The starting design was a 67-residue minibinder, modelled against the bacterial hydrogenase maturation factor HypA with its first strand paired to a target strand and its helix lying across the neighbouring surface.

Target sequence: MQELIRQEEIINDIATQISRHKIHSAVKVKFKVGRLTNITEKVLLDLFIKAVGRNNLQPDMAIEIEWMPARLKCNSCGASAETGYVCPACKSEDLKVISGEEFFLENVYY

Starting sequence: MIKVTIMMYRKDGLYIVRVDVEDESGEIVLSKEEKVEEKSIEALIKVLSNLEPIIDEMIEELEELEQ

Predicted complex (target, then binder):
Amino acid sequence: MQELIRQEEIINDIATQISRHKIHSAVKVKFKVGRLTNITEKVLLDLFIKAVGRNNLQPDMAIEIEWMPARLKCNSCGASAETGYVCPACKSEDLKVISGEEFFLENVYY
Amino acid sequence: MIKVTIMMYRKDGLYIVRVDVEDESGEIVLSKEEKVEEKSIEALIKVLSNLEPIIDEMIEELEELEQ
Repeated sequence: MQELIRQEEIINDIATQISRHKIHSAVKVKFKVGRLTNITEKVLLDLFIKAVGRNNLQPDMAIEIEWMPARLKCNSCGASAETGYVCPACKSEDLKVISGEEFFLENVYY
Repeated sequence: MIKVTIMMYRKDGLYIVRVDVEDESGEIVLSKEEKVEEKSIEALIKVLSNLEPIIDEMIEELEELEQ
């Protein structure tokens, strides 16, 4: 249930960003996607098609995905982490996500 | 950043779906092509589904090297 609600929000987000472009004329689209989103390339393509409508896409349009690494920083001691729920240095659970939750259409190329 | 590019193009009268994985230096470290019978979004999805495990394994390997 929660996963379906998030996907619908993502689809609406993409559709909003696309409304600013002539997507039917695009030769390439670029996404930035964080590793913490757990979105795969296939899932991304499915979400993009749902947001744009299959008839509005050219099959020879290139899709570029820039994978943003998972990076966290401890709010207690400032140490960096890439995974986990506790700081490796001080064992605090107070971690801030610096990158890895991104999901947006960065550019459209004509 | 690790980049994955998915594209379809025509080569020698055939339609080809190509997937490239680039490491942080911009070097293509994995490139796979599959021939498809039609120029369609469905063909893209099918090829991507077939290649996804190999792509994911490459991304994981590249992420280990960044450490």

Binder I2, V4 and I6 made backbone hydrogen bonds with target W67, I65 and I63. Along the binder helix, I41, I45 and L48 met a patch including target L45, I49 and P59. Salt bridges joined binder K3, K39, E42 and E63 to target E64, D60, R54 and R35, respectively.

All structures and outcomes here came from calculation, not experiment. Each trial was compared with the current lead, the best design up to that point, and its swaps were carried forward only if it took over. Residues belong to the binder unless marked as the target's.

Trial 1 made the swaps T5→V/E42→D/I45→V, and predicted binding improved. On the first strand, T5 had only grazed the target, whereas valine, a good strand former, rested against target E64. In the helix, the shorter D42 kept the salt bridge to target R54, and V45 still touched target L45. I41 also reached target R54, while I6 left target E41. No swap could be credited alone, and all three entered the current lead.

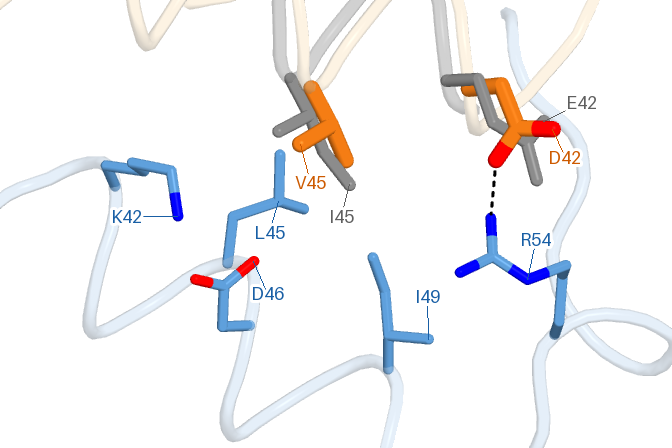
I45→V and E42→D near target L45, I49 and R54, with old side chains gray, new ones orange and target residues blue. In every panel, a dashed line is a polar contact in that particular model; the discussion ignores those that don't recur across predictions.

Trial 2, S49→A/E52→D, was strongly disfavored by the calculation. These helix positions faced the start of a target helix, S49 touching target K42 and E52 hydrogen-bonding to target T40. Alanine lacks the hydroxyl and aspartate has less reach, so small polar contacts may have mattered. The variant could not be placed reliably, leaving its own contacts unknown.

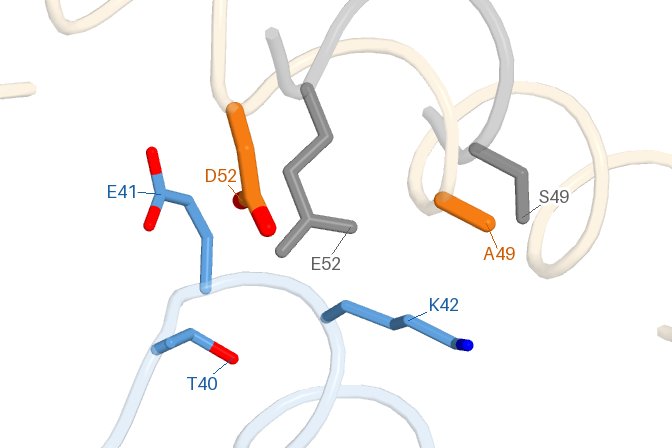
E52→D and S49→A beside target T40, E41 and K42.

In trial 3, M1→L/I59→F made the design much less likely to bind, by the model. The terminal M1 had lain against target E66, M68 and P69, and helix residue I59 against target R35 and W67. Both swaps stayed hydrophobic, yet the binding position became uncertain. Leucine's branching or phenylalanine's bulk may have fitted poorly around the strand's end.

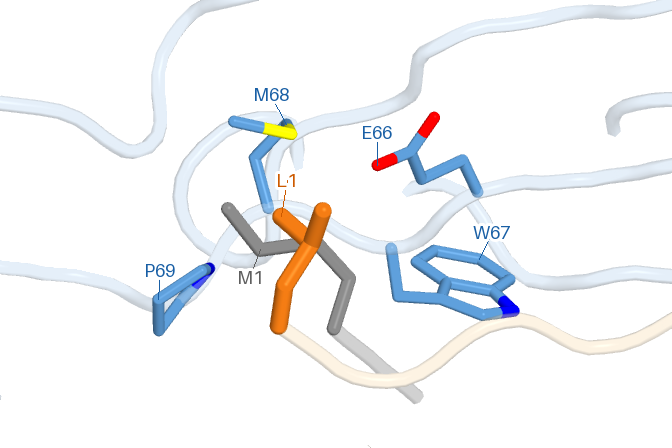
M1→L with target E66, W67, M68 and P69.

I6→L/E52→Y/Q67→K, in trial 4, was predicted to be very damaging. I6 had paired with the backbone of target I63, and leucine favors strands less than isoleucine does. Tyrosine put a bulky ring where E52 had bonded to target T40, while the terminal Q67 had only brushed target E82. No dependable arrangement emerged to separate these effects.

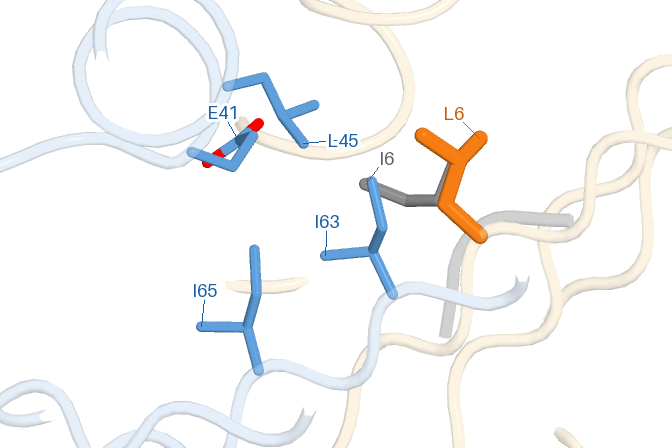
I6→L among target E41, L45, I63 and I65.

Trial 5 tested V19→I/K39→G/E60→K, and predicted binding fell sharply. V19, on the second strand, had no consistent target contact, and E60 had just skimmed target R35. Loop residue K39, however, had lain along target P59 and formed a salt bridge with target D60. Glycine can do neither, a plausible reason why the model found no settled complex.

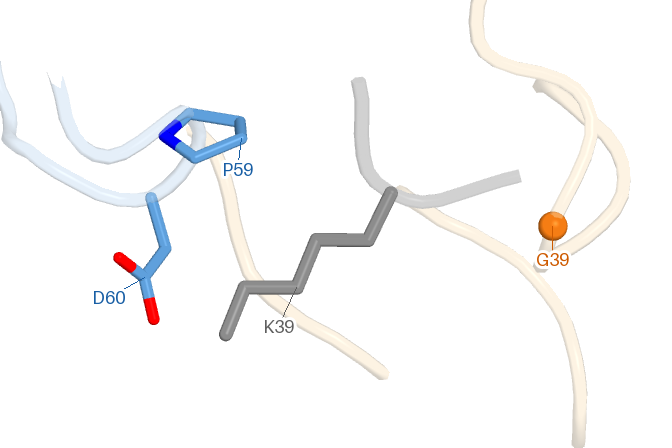
K39→G by target P59 and D60, with the variant overlaid on the earlier design's pose.

The swaps of trial 6, M8→D/S40→K/I41→S, were predicted to be highly harmful. M8 had contacted target P59 and D60, S40 had been marginal, and I41 had nestled among target I49, R54, L57 and P59. The variant's placement was unresolved. Serine probably left that largely hydrophobic patch uncovered, and aspartate could have repelled target D60.

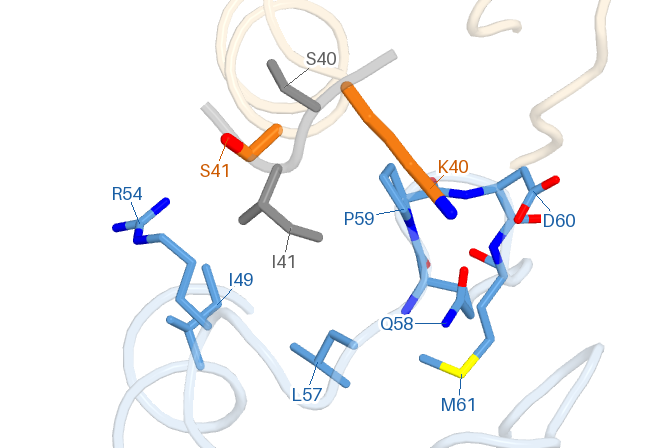
I41→S and S40→K near target I49, L57 and P59, superimposed on the earlier pose.

Trial 7, M1→G/L44→Q, was favored by the calculation. G1 gave up methionine's side-chain contacts and hydrogen-bonded to target E66 through its backbone. In the helix, L44 had touched target L45, whereas Q44 hydrogen-bonded to the backbone of target P59 and M61. An amide suits such a loop, whose backbone offers polar partners.

Nearby, I41 gained a backbone bond to target P59, and D42 replaced it against target R54. E52 gained a bond to the backbone of target E41, while V4 and M8 lost contact with target E41 and P59, respectively. Both swaps were carried into the current lead.

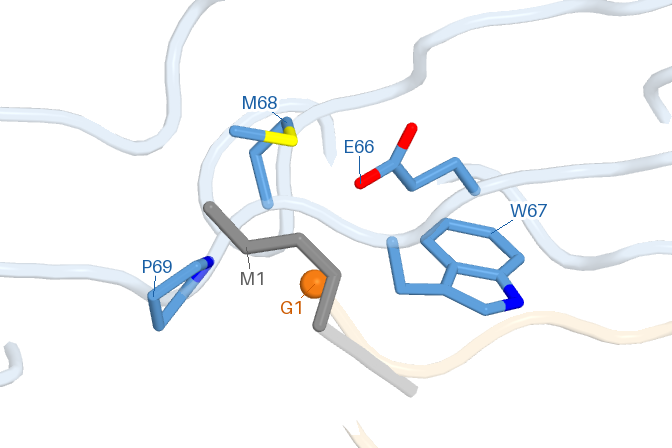
M1→G alongside target E66, W67, M68 and P69.

With V5→I/Q44→L in trial 8, predicted binding was greatly reduced. I5 touched target E64 as valine had, but leucine could not make glutamine's hydrogen bonds and scarcely reached target P59. The I41 backbone bond went too, as did contacts of M8 with target D60 and D42 with target R54, though E52 regained target T40. This suggested that Q44 helped hold the target loop, without isolating it.

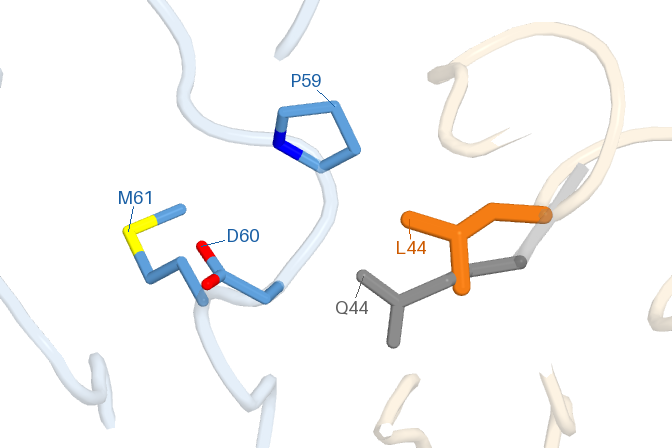
Q44→L facing target P59, D60 and M61.

For trial 9, V5→Y/I41→S/D56→H, the model judged binding far less likely. Tyrosine enlarged the strand residue beside target E64, and serine again removed the hydrophobic side chain that met target I49. Histidine removed the negative charge of helix residue D56 near target E41, but any benefit was hidden in a complex too uncertain to interpret.

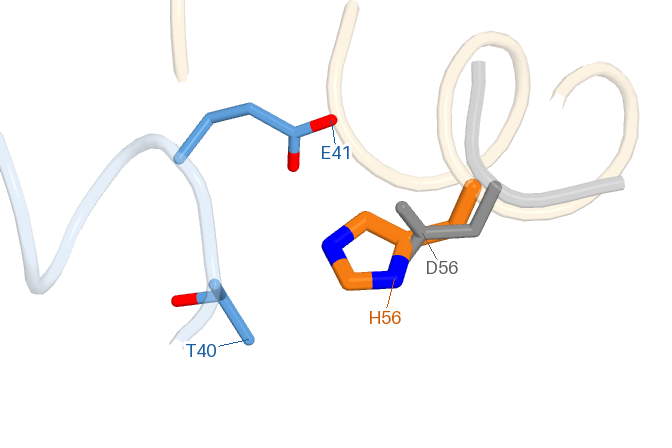
D56→H near target T40 and E41, with the variant set onto the earlier pose.

Trial 10 introduced K39→R/S40→D/E52→R and was heavily disfavored by the calculation, which gave no trustworthy placement. R39 preserved the charge that paired with target D60, but D40 added an acid near that same loop. R52 might have attracted target E41, yet it replaced a glutamate bonded to the backbone of target E41 and K42. Backbone NH groups at a helix start welcome an acceptor, which arginine's side chain lacks.

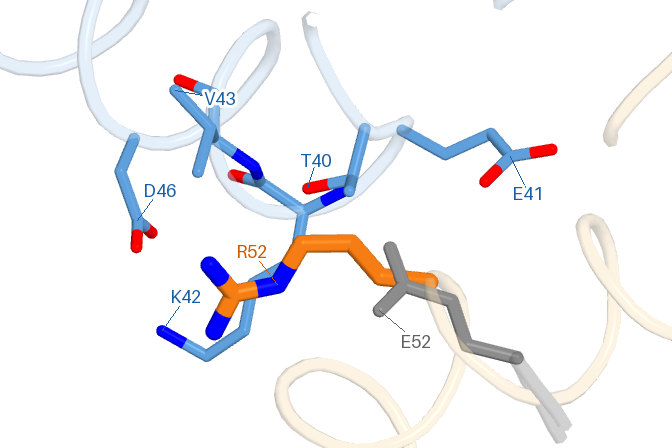
E52→R around target T40, E41, K42 and D46, overlaid on the earlier pose.

Predicted binding dropped steeply in trial 11 with K3→E/S40→L. On the paired strand, K3 had formed a salt bridge with target E64 and leaned on target E66, despite the nearby target K30. Glutamate would face both acids with a like charge, which may explain why no clear binding mode remained. Leucine also added bulk at loop position 40, which had hardly met the target.

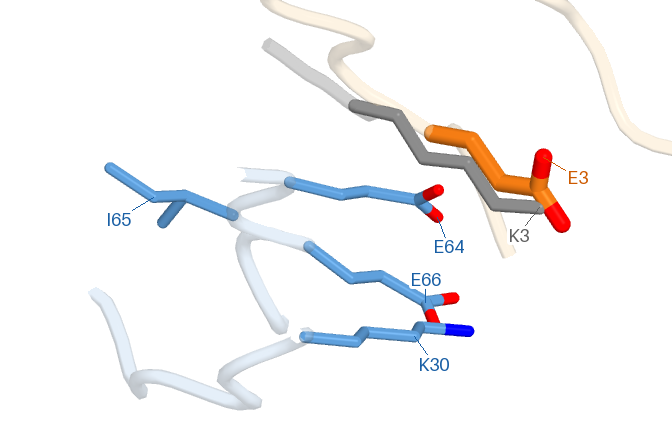
K3→E opposite target K30, E64 and E66, shown in the earlier design's pose.

Trial 12 combined Q44→L/E52→R/E60→M, with a severely damaging predicted effect. E60 had been peripheral, but Q44 and E52 had gripped the target backbone at separate sites, the P59 loop and the helix at E41. Giving up both anchors together was a likely reason the model could not position the binder.

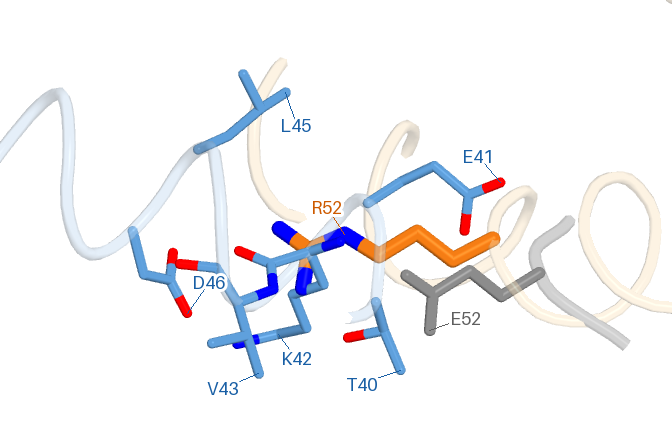
E52→R beside target E41, K42 and L45, placed on the earlier pose.

I2→M/K3→S/S49→R, tested in trial 13, left the design much less likely to bind, by the model. Methionine could in principle keep the I2 backbone bond to target W67, but serine could not replace the K3 salt bridge to target E64. Arginine brought a positive charge where S49 had touched target K42. With no firm structure, these remained possible causes only.

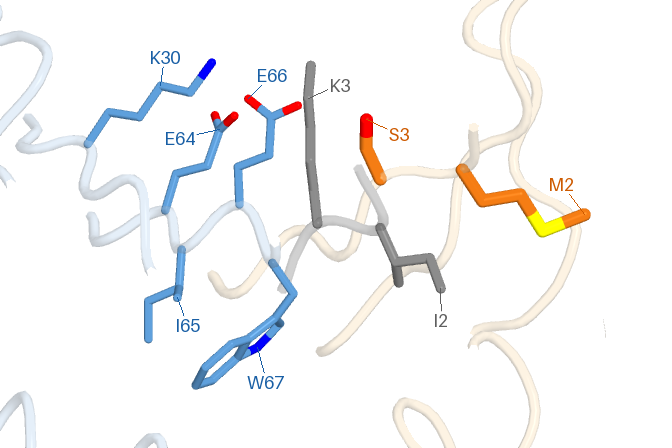
K3→S and I2→M along target E64, E66 and W67, superimposed on the earlier pose.

In trial 14, I2→K/L48→K/Q67→N greatly reduced predicted binding and left the docking uncertain. Lysine replaced both the strand-favoring I2, paired with target W67, and helix residue L48, which had rested on target E41 and L45. A charge against target L45 was plausibly costly. Asparagine also shortened the side chain that by now hydrogen-bonded to target E82.

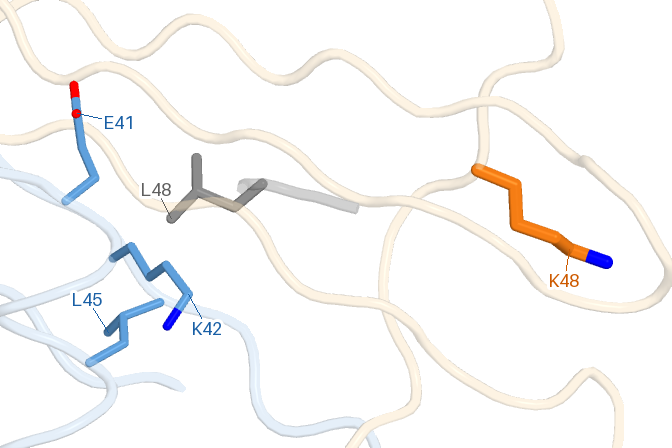
L48→K against target E41, K42 and L45, with the variant laid over the earlier pose.

Trial 15, V4→L/S40→L/E63→Y, was predicted to be very harmful. V4 had paired with target I65 in the middle of the strand, where leucine may have fitted less well. Tyrosine removed the charge behind the salt bridge from helix residue E63 to target R35, and L40 enlarged a marginal loop residue. The complex was too poorly defined to apportion blame.

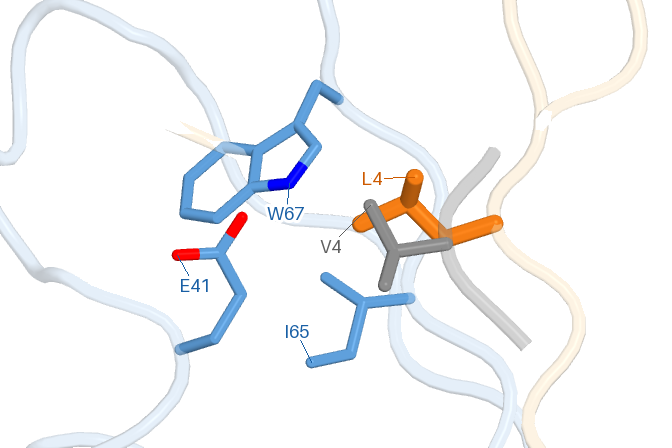
V4→L near target E41, I65 and W67, drawn in the earlier pose.

The swaps K3→R/L48→Y/S49→W reduced predicted binding in trial 16. R3 moved its salt bridge from target E64 to target E66, Y48 kept leucine's contacts and hydrogen-bonded to target E41, and W49 still touched target K42. I41 gained contact with target L57 and M61. However, E52 lost its bonds to the backbone of target E41 and K42, and E63 lay less closely against target R35. The larger rings may have nudged the helix away.

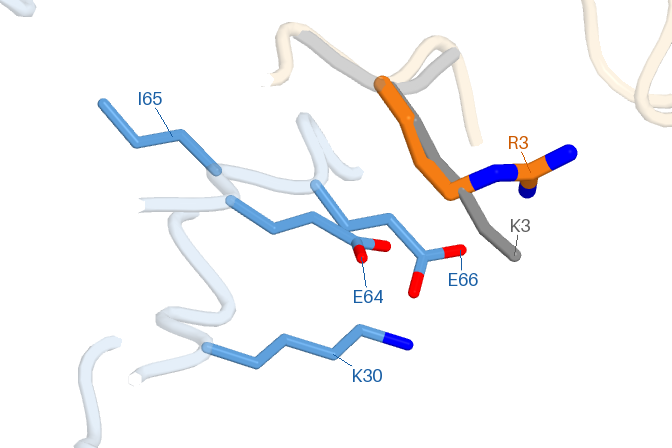
K3→R with target K30, E64, I65 and E66.

Trial 17 tried D56→E/Q67→Y, which the calculation strongly disfavored, yielding no credible placement. The longer glutamate may have brought its charge closer to target E41, and tyrosine replaced the amide bonded to target E82. These peripheral contacts did not readily explain so large a loss.

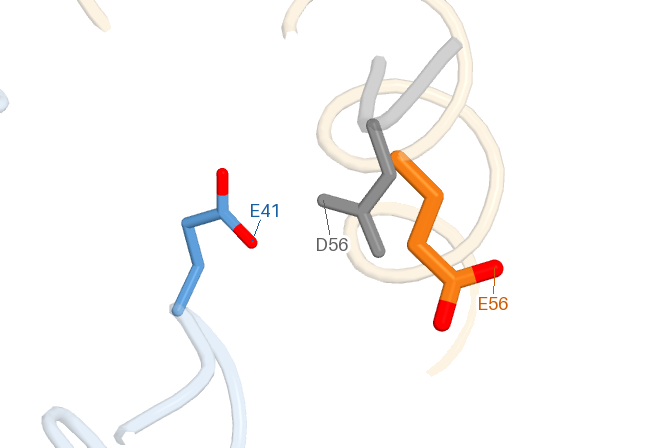
D56→E next to target E41, overlaid on the earlier pose.

After V4→F/L48→M/E52→Y in trial 18, predicted binding was far weaker. Phenylalanine added bulk where V4 paired with target I65, methionine altered the shape meeting target L45, and tyrosine displaced the carboxylate bonded to the target helix backbone. Crowding was a reasonable guess, though the binder's position was left undetermined.

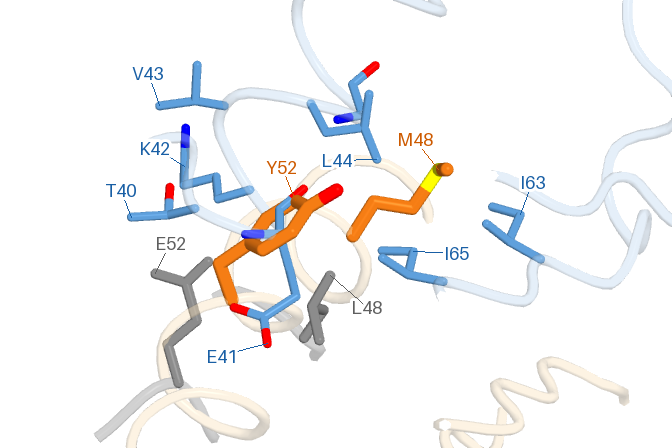
E52→Y and L48→M among target T40, E41, K42 and L45, set onto the earlier pose.

Trial 19, V5→T/K39→P, was predicted to be highly damaging. T5 made only glancing contact where valine had rested on target E64. P39 lost lysine's salt bridge to target D60 and hardly reached target P59. The K3 salt bridge to target E64 and the E52 bonds to the target backbone also disappeared, suggesting a wider loosening.

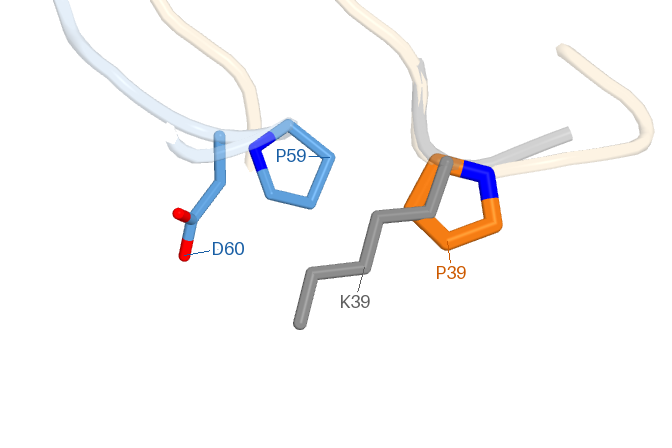
K39→P beside target P59 and D60.

The best design overall was that of trial 7, carrying M1→G/T5→V/E42→D/L44→Q/I45→V. Its modelled interface was confident, and its predicted binding was much improved over the start.

Final sequence: GIKVVIMMYRKDGLYIVRVDVEDESGEIVLSKEEKVEEKSIDAQVKVLSNLEPIIDEMIEELEELEQ

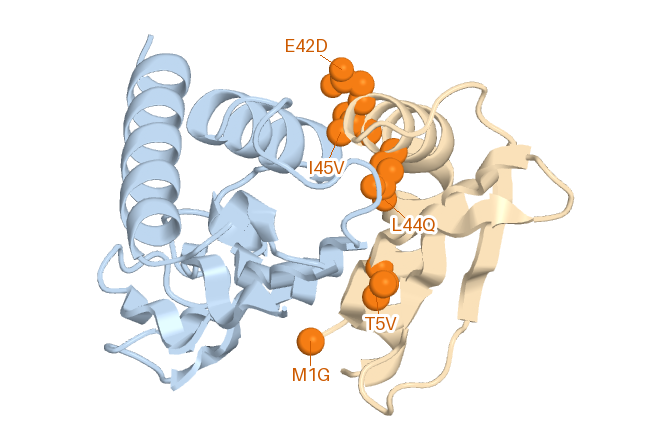
The whole final complex, with the target pale blue, the binder pale orange and side chains that differ from the start as orange spheres.

Since swaps always came in groups, the preferences at single positions remained inferences. The predictions favored a first strand paired with target I63 to W67, with β-branched residues at 2, 4 and 6, valine at 5, and glycine at 1. They favored compact hydrophobic side chains at 41, 45 and 48 against target I49 and L45, with a small residue at 49. Around these, the preferred design had Q44 and E52 bonding to the target backbone, lysines at 3 and 39 for target E64 and D60, and acids at 42 and 63 for target R54 and R35. The changes to avoid, by these predictions, were replacing E52, removing those salt bridges, putting polar residues at 41 or 48, and crowding the interface with large rings.